Mutations in an antibody Fv designed against a YbaK domain protein

The target is a YbaK/aminoacyl-tRNA synthetase-associated domain-containing protein from the Microgenomates group.

Target sequence: MNPQTIKQYIKNKNLDVEFFEHRDIDALTTNGAVLATGAKPENILKVLLFIDNGGNKAIAVIQGSRKVDTKKIPGLKKPDLASPDQVKKFLNGQIGGLAPIALPDGIKKIIDKGILELDFVYGSGGSRYTSIKLNPKIILEQPNCMIMDIAKE

Starting antibody Fv, numbered sequentially along each chain: VH: QVQLVQSGAEVKKPGASVKVSCKASGYNVKYSSAHWVRQAPGQRLEWMGWIIMIRDYERYSQKFQDRVTITRDTSTTTAYMELSSLRSEDTAVYYCALFFFTSDEYGLHIWGQGTMVTVSS VL: DIVMTQSPDSLAVSLGERATINCKSSQSLYKSSWNQIFLAWYQQKPGQPPNLLIYWASNRASGVPDRFSGSGSGTDFTLTISSLQAEDVAVYYCHQLLQEPLTFGGGTKVEIK

Backbone model:
């Protein structure tokens, strides 16, 4: 995924998603994303790929202000956060540039319940220099999603 | 402990509408979806749709899509199901049930007591 | 729609004996991305709402006695009551949660003989 593919996805599905560029502001970190969007940290999402030794995969979507408790991800055993090469291989993306939409149908998506508290959220637009603003229900409408409690206390 | 309390029995004429309420109380009830399931006398359970208790995100069975509206009130943790253009075959017990996002048990764990809706001419 | 077919429609079993209830789906309920079978079993006693017994085809819900077990894969599923008790007189339903509409089986009535 990249900014062009995210824009095309939004257009093709006629989604109510705002797309914008922040040319000189790298949103790799939550602080960078706050600067780039003006959003509160709790409204900023991160998208993480986890892989275990058996090759089982899960995509976690969670607020940037929280951490994933990997013990709460079903069907994975002691998973690790995916490497840059694995993110490129399996998602055709880069770390810090993974959008919460246009994700592969065949990989399960675990959406943290904390997102349900928010009227809108911000995520990557397919690069570290692009963002999207959307209602969380657009994320939930993707194939292979389940809402779960996956945050660390 | 989680409890679901539904509104009382209703008798309706064909062509009318009915709105059944389902009030949830207890820990974490807002992190759930409320499902509506009906059971006509001597027949199987029939899924009608669901709504997220904290967000306006609902799904309907295609069979009922034109006649059913499922809504919620987050402040009272209450779900509602309204069925319009009633027919005699809509005579059934209507249940609400919760699916908890915080539970490992993938199913409809907590059920209301049911609401009998009788449609007679 | 996924059609859920239960057999038998009714079953009479002596106290302490084994009851076996079958459920067949019109398509596989297994999803490889989850490594799970999207099937639940419910018990409905007369005049009461259903109660969840089994989730993911074989997992007992909290508080469900050991005599209840679920098994099966693909399209063929079984609920077994290893030693029938008086309180087990009920109708039992299978339920698929793989895709909407979330359909139920026709039910199996279990009685004491």
């Amino acid at each position: 995924m990249n900014p062009q593919t995210i824009k095309q996805y939004i257009k093709n599905k006629n989604l109510d998603v705002e797309f914008f560029e922040h040319r000189d502001i790298d949103a790799l970190t939550t602080n960078g994303a706050v600067l780039a969007t003006g959003a509160k940290p709790e409204n900023i999402l991160k998208v993480l790929l986890f892989i275990d030794n058996g090759g089982n995969k899960a995509i976690a979507v969670i607020q940037g202000s929280r951490k994933v408790d990997t013990k709460k991800i079903p069907g994975l055993k002691k998973p690790d956060l995916a490497s840059p090469d694995q993110v490129k291989k399996f998602l055709n993306g880069q770390i810090g540039g993974l959008a919460p939409i246009a994700l592969p149908d065949g990989i399960k998506k675990i959406i943290d319940k904390g997102i349900l508290e928010l009227d809108f959220v911000y995520g990557s637009g397919g690069s570290r220099y692009t963002s999207i603003k959307l209602n969380p229900k657009i994320i939930l409408e993707q194939p292979n999603c389940m809402i779960m409690d996956i945050a660390k206390e | 402990q989680v409890q679901l309390v539904q509104s009382g029995a209703e008798v309706k004429k064909p062509g009318a509408s009915v709105k059944v309420s389902c009030k949830a109380s207890g820990y974490n009830v807002k992190y759930s979806s409320a499902h509506w399931v009906r059971q006509a006398p001597g027949q199987r359970l029939e899924w009608m749709g669901w709504i997220i208790m904290i967000r306006d995100y609902e799904r309907y069975s295609q069979k009922f899509q034109d006649r059913v509206t499922i809504t919620r009130d987050t402040s009272t943790t209450t779900a509602y199901m309204e069925l319009s253009s009633l027919r005699s075959e809509d005579t059934a017990v209507y249940y609400c049930a919760l699916f908890f996002f915080t539970s490992d048990e993938y199913g409809l764990h907590i059920w209301g007591q049911g609401t009998m809706v009788t449609v007679s001419s | 729609d996924i059609v859920m077919t239960q057999s038998p429609d009714s079953l009479a079993v002596s106290l302490g004996e084994r009851a076996t209830i079958n459920c067949k789906s019109s398509q596989s309920l297994y999803k490889s991305s989850w490594n799970q079978i999207f099937l639940a079993w419910y018990q409905q006693k007369p005049g009461q709402p259903p109660n969840l017994l089994i989730y993911w085809a074989s997992n007992r819900a909290s508080g469900v006695p050991d005599r209840f077990s679920g098994s099966g894969s693909g399209t063929d599923f079984t609920l077994t009551i290893s030693s029938l008790q008086a309180e087990d007189v009920a109708v039992y339903y299978c339920h698929q949660l793989l895709q909407e509409p979330l359909t139920f089986g026709g039910g199996t009535k279990v009685e004491i003989k």

Every structure and binding outcome described here is predicted by computation rather than measured.

The first mutant combines heavy Asp56Leu with light Ser33Phe. Due to this pair, the predicted interaction is severely undermined. In the starting design, heavy Asp56 only grazes target Lys137, while light Ser33 hydrogen-bonds to target Asn144. Phenylalanine has no hydroxyl for that bond, but the mutant cannot be placed reliably on the target, so the cause is uncertain. The starting design remains the current lead.

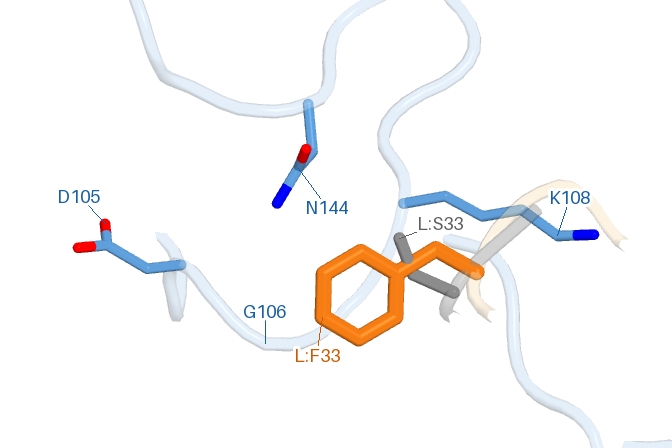
Light Ser33Phe, with the old side chain in gray, the new one in orange, and target Asp105, Gly106, Lys108 and Asn144 in blue. Throughout, dashed lines are the polar contacts of just the one model drawn; the discussion ignores those that don't recur across predictions.

The thing to know about heavy Phe101Tyr with light Ser33Asp is that the pair greatly weakens the modelled interaction. No dependable binding geometry emerges. Heavy Phe101 ordinarily rests against target Leu116 and Ile147, where an added hydroxyl may be costly to bury, though the new charge at light position 33 could also be responsible.

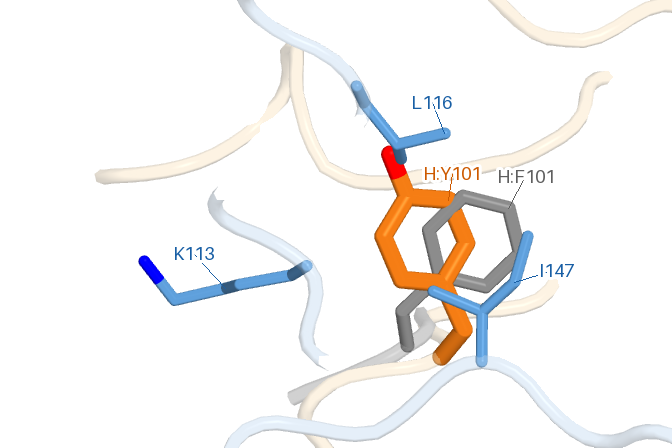
Heavy Phe101Tyr overlaid on the earlier design's pose, with target Lys113, Leu116 and Ile147.

Heavy Tyr31Trp with heavy His109Gln is predicted to favor complex formation, and this mutant becomes the current lead. Tryptophan keeps the tyrosine's packing against target Lys113 and Glu117 but gives up its hydrogen bond to Glu117, and heavy Arg55 stops packing against target Leu116. The broader ring may cover the aliphatic stems of the two charged residues better. Heavy position 109 makes no lasting target contact before or after, but an indirect contribution cannot be excluded.

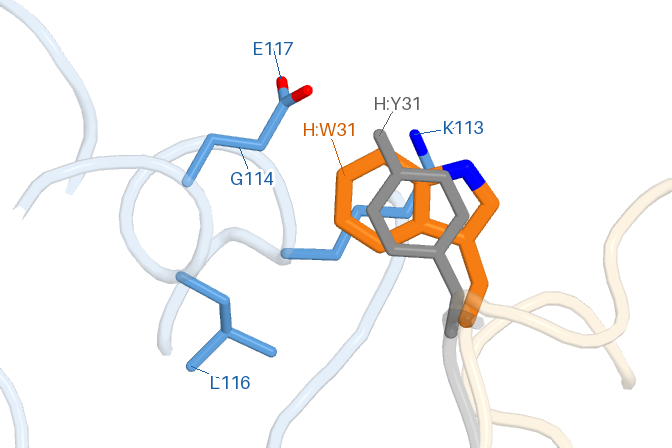
Heavy Tyr31Trp with target Lys113, Gly114, Leu116 and Glu117.

Due to heavy Ile52Phe and heavy Tyr106Ser, the computed interaction is undermined. Heavy position 52 exchanges target Leu116 for Leu140 and Ile147, the short serine loses the tyrosine's contact with target Met146, and heavy Tyr57 parts from target Glu141. The new packing apparently fails to repay these losses.

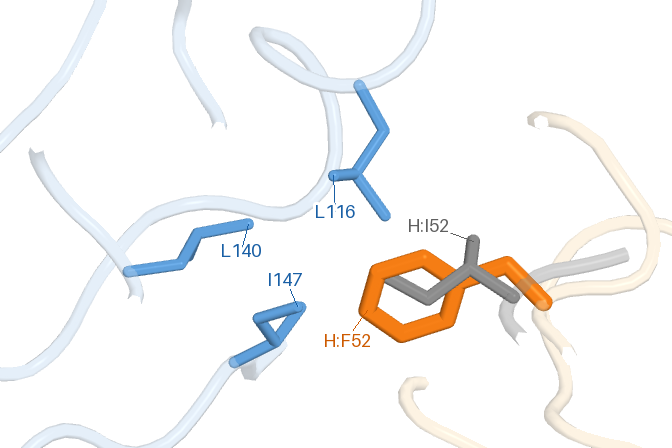
Heavy Ile52Phe with target Leu116, Leu140 and Ile147.

The point about heavy Ile52Gln with light Ser33Thr is that the combination sharply weakens predicted binding. Threonine lies against target Ile107, Lys108 and Asn144 without the serine's hydrogen bond. Heavy positions 52 and 54 both leave target Leu116, and heavy Arg55 loses its hydrogen bond and salt bridge. Although heavy Trp31 and light Trp34 gain contacts, the second heavy-chain binding loop seems to have loosened its hold.

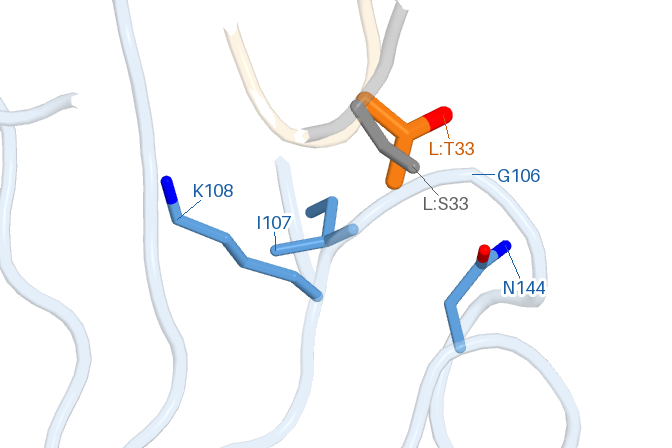
Light Ser33Thr with target Gly106, Ile107, Lys108 and Asn144.

Heavy Ile54Tyr with heavy Tyr106Phe is expected to disfavor complex formation strongly. The contacts do not explain why. Heavy position 54 keeps target Leu116 and adds Glu117, the phenylalanine still meets target Met146, and new backbone hydrogen bonds appear elsewhere. Additional contacts need not make a better design.

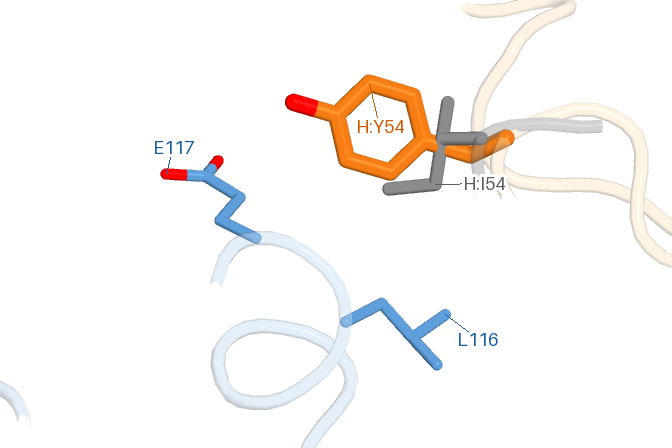
Heavy Ile54Tyr with target Leu116 and Glu117.

Due to heavy Trp31Lys and light Ser33Asn, the modelled interaction is badly undermined, leaving no trustworthy placement on the target. Lysine removes the ring that covers target Lys113 and Glu117, and asparagine changes the reach of the side chain that bonds to target Asn144. Either could account for the loss.

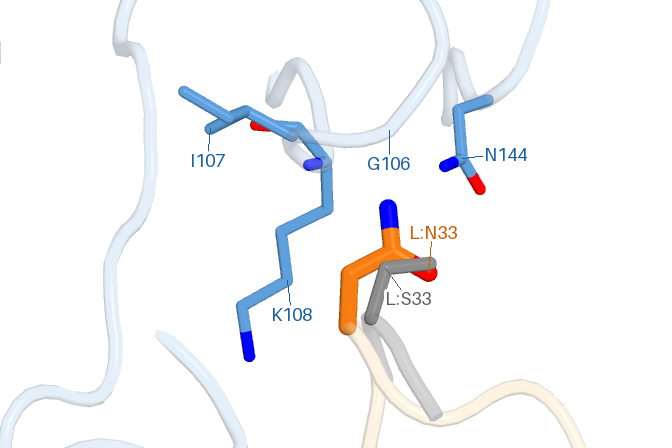
Light Ser33Asn overlaid on the earlier design's pose, with target Gly106, Ile107, Lys108 and Asn144.

The thing to know about heavy Arg55Met is that it strengthens the predicted interaction, and it joins the current lead. Arginine offers a hydrogen bond to the backbone of target Leu116 and a salt bridge to target Asp119. Methionine gives up both and settles among target Leu116, Pro136, Lys137 and Leu140. Meanwhile heavy Ile54 gains target Glu117, and heavy Ile52 leaves target Leu116. This largely nonpolar patch appears to prefer a flexible hydrophobic side chain to polar bonds that must compete with water.

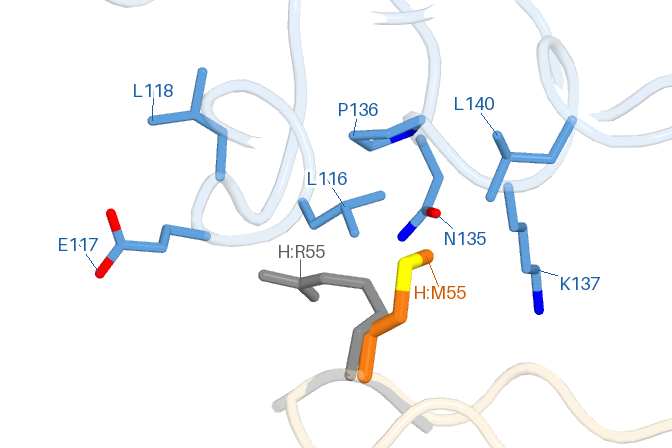
Heavy Arg55Met with target residues including Leu116, Pro136, Lys137 and Leu140.

Heavy Tyr106Lys is predicted to favor complex formation and is also carried forward. Both side chains lie against target Met146, lysine presumably through its methylene groups, and light Trp34 stops packing against target Asn144. These contacts do not account for the gain, but they show that the position needs no aromatic ring.

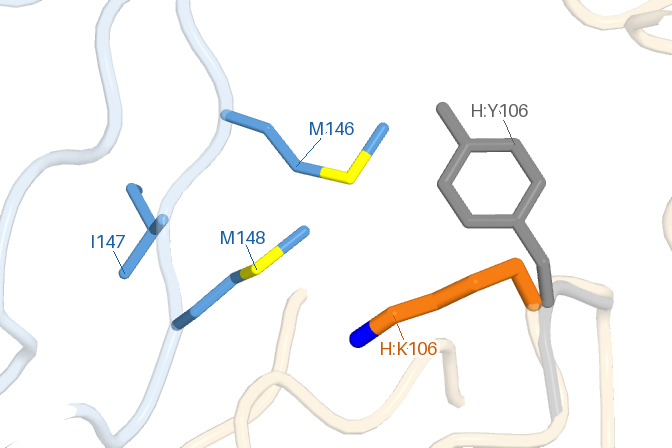
Heavy Tyr106Lys with target Met146, Ile147 and Met148.

Due to heavy Phe101Ile alone, the computed interaction is greatly undermined. Isoleucine retains target Ile147 and picks up Lys113 and Met148, but loses Leu116. A shorter, branched side chain seems unable to span target Leu116 and Ile147 as the phenyl ring does.

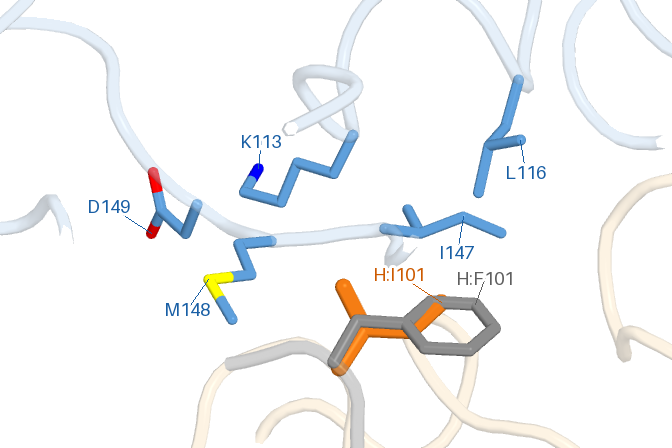
Heavy Phe101Ile with target Lys113, Leu116, Ile147, Met148 and Asp149.

What matters about light Trp34Gln is that it drastically weakens the predicted interaction. In the current lead, tryptophan spreads across target Lys108, Ile110, Met146 and Met148, whereas the mutant finds no convincing position on the target. A small polar amide is probably a poor substitute for so much nonpolar surface.

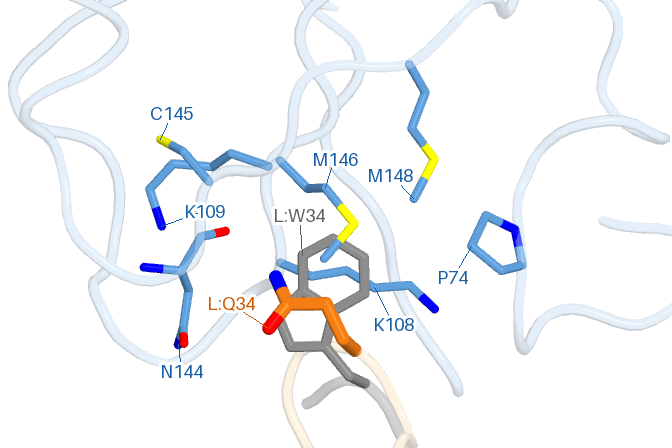
Light Trp34Gln overlaid on the earlier design's pose, with target residues including Lys108, Asn144, Met146 and Met148.

Light Lys31Arg is expected to leave complex formation essentially unaffected, so the current lead keeps lysine. Arginine loses the packing against target Asn144 but preserves the hydrogen bond to it, suggesting that either long donor can serve.

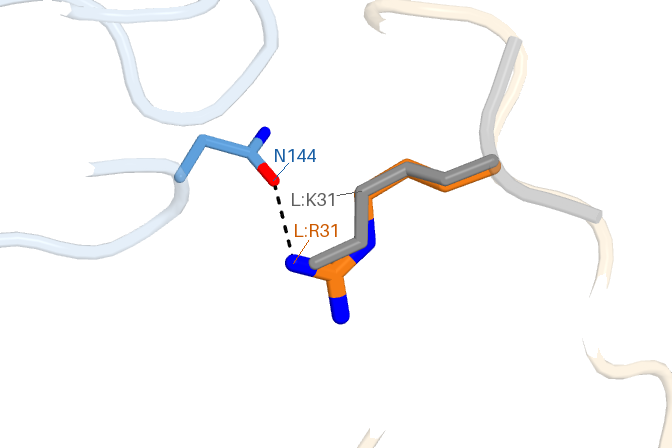
Light Lys31Arg with target Asn144.

Due to heavy Thr102Ile and light Trp34Tyr, the modelled interaction is severely undermined. Isoleucine keeps target Lys113 and adds Asp149. Tyrosine holds target Lys108 and Met146 and hydrogen-bonds to the Asn144 backbone, but no longer covers Ile110 or Met148. Heavy Lys106 also loses target Met146. The smaller ring is a plausible cause, although the two mutations are not tested apart.

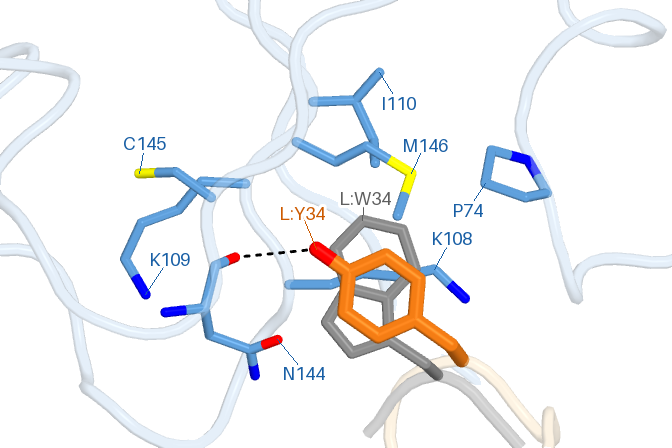
Light Trp34Tyr with target residues including Lys108, Ile110, Asn144 and Met146.

The thing to know about heavy Phe101Leu is that it weakens predicted binding, though less than isoleucine does. Leucine likewise keeps target Ile147 and loses Leu116, and new contacts from heavy Trp31, heavy Thr102 and light Trp34 do not compensate. Hydrophobicity alone appears insufficient without the ring's reach and shape.

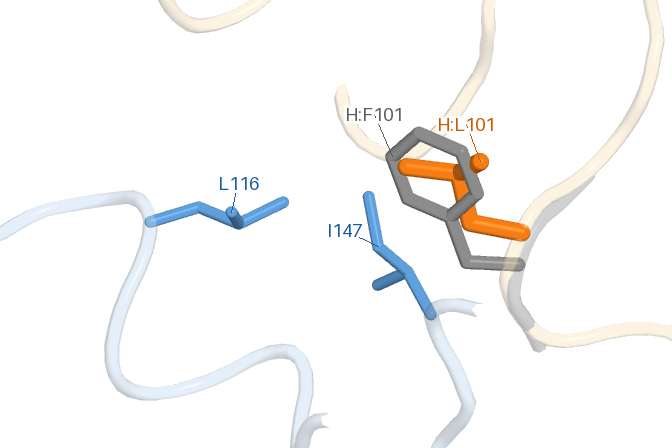
Heavy Phe101Leu with target Leu116 and Ile147.

Light Lys31Ala is predicted to disfavor complex formation. Alanine loses both the hydrogen bond and the packing with target Asn144. Since arginine does about as well as lysine with the bond alone, that bond is probably the useful part.

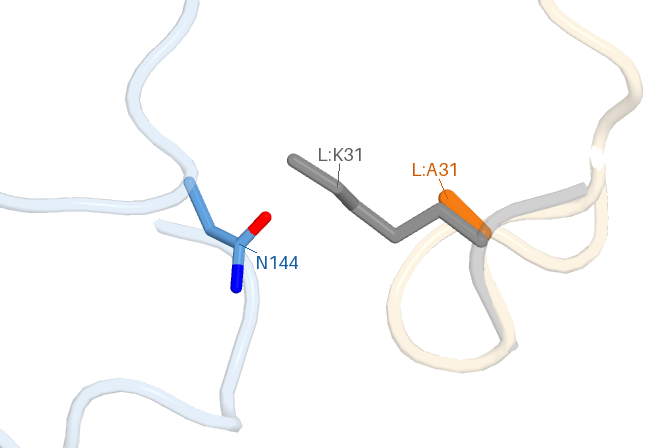
Light Lys31Ala with target Asn144.

The best design overall carries heavy Tyr31Trp, Arg55Met, Tyr106Lys and His109Gln, with the light chain unchanged. It is predicted to bind far better than the starting design, and its interface is modelled with confidence.

Final sequence: VH: QVQLVQSGAEVKKPGASVKVSCKASGYNVKWSSAHWVRQAPGQRLEWMGWIIMIMDYERYSQKFQDRVTITRDTSTTTAYMELSSLRSEDTAVYYCALFFFTSDEKGLQIWGQGTMVTVSS VL: DIVMTQSPDSLAVSLGERATINCKSSQSLYKSSWNQIFLAWYQQKPGQPPNLLIYWASNRASGVPDRFSGSGSGTDFTLTISSLQAEDVAVYYCHQLLQEPLTFGGGTKVEIK

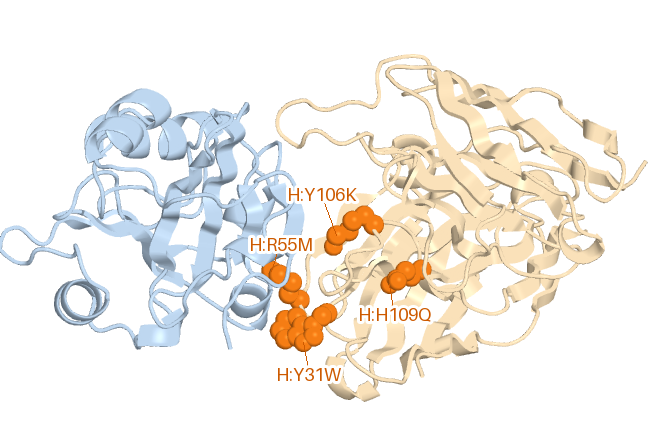
The final complex, with the target in pale blue, the binder in pale orange and the side chains that differ from the start as orange spheres.

The predictions favor a binder that covers two nonpolar areas of this target. Around target Leu116, they favor phenylalanine at heavy 101 to bridge to target Ile147, and methionine at heavy 55 to reach target Leu140, supported by heavy Ile54 and Tyr57. Around target Met146, they favor the broad ring of light Trp34, with lysine preferred to tyrosine at heavy 106. Beside these areas, an aromatic ring at heavy 31 covers target Lys113 and Glu117, heavy Lys30 forms a salt bridge to that glutamate, and target Asn144 takes hydrogen bonds from light Ser33 and a long donor at light 31.

The predictions disfavor aliphatic replacements for heavy Phe101, a smaller polar residue in place of light Trp34, and truncation of light Lys31. Light Ser33 and heavy Ile52 also seem best kept, although their replacements are seen only alongside other mutations. Throughout, well-fitted nonpolar packing appears to count for more than simply adding contacts.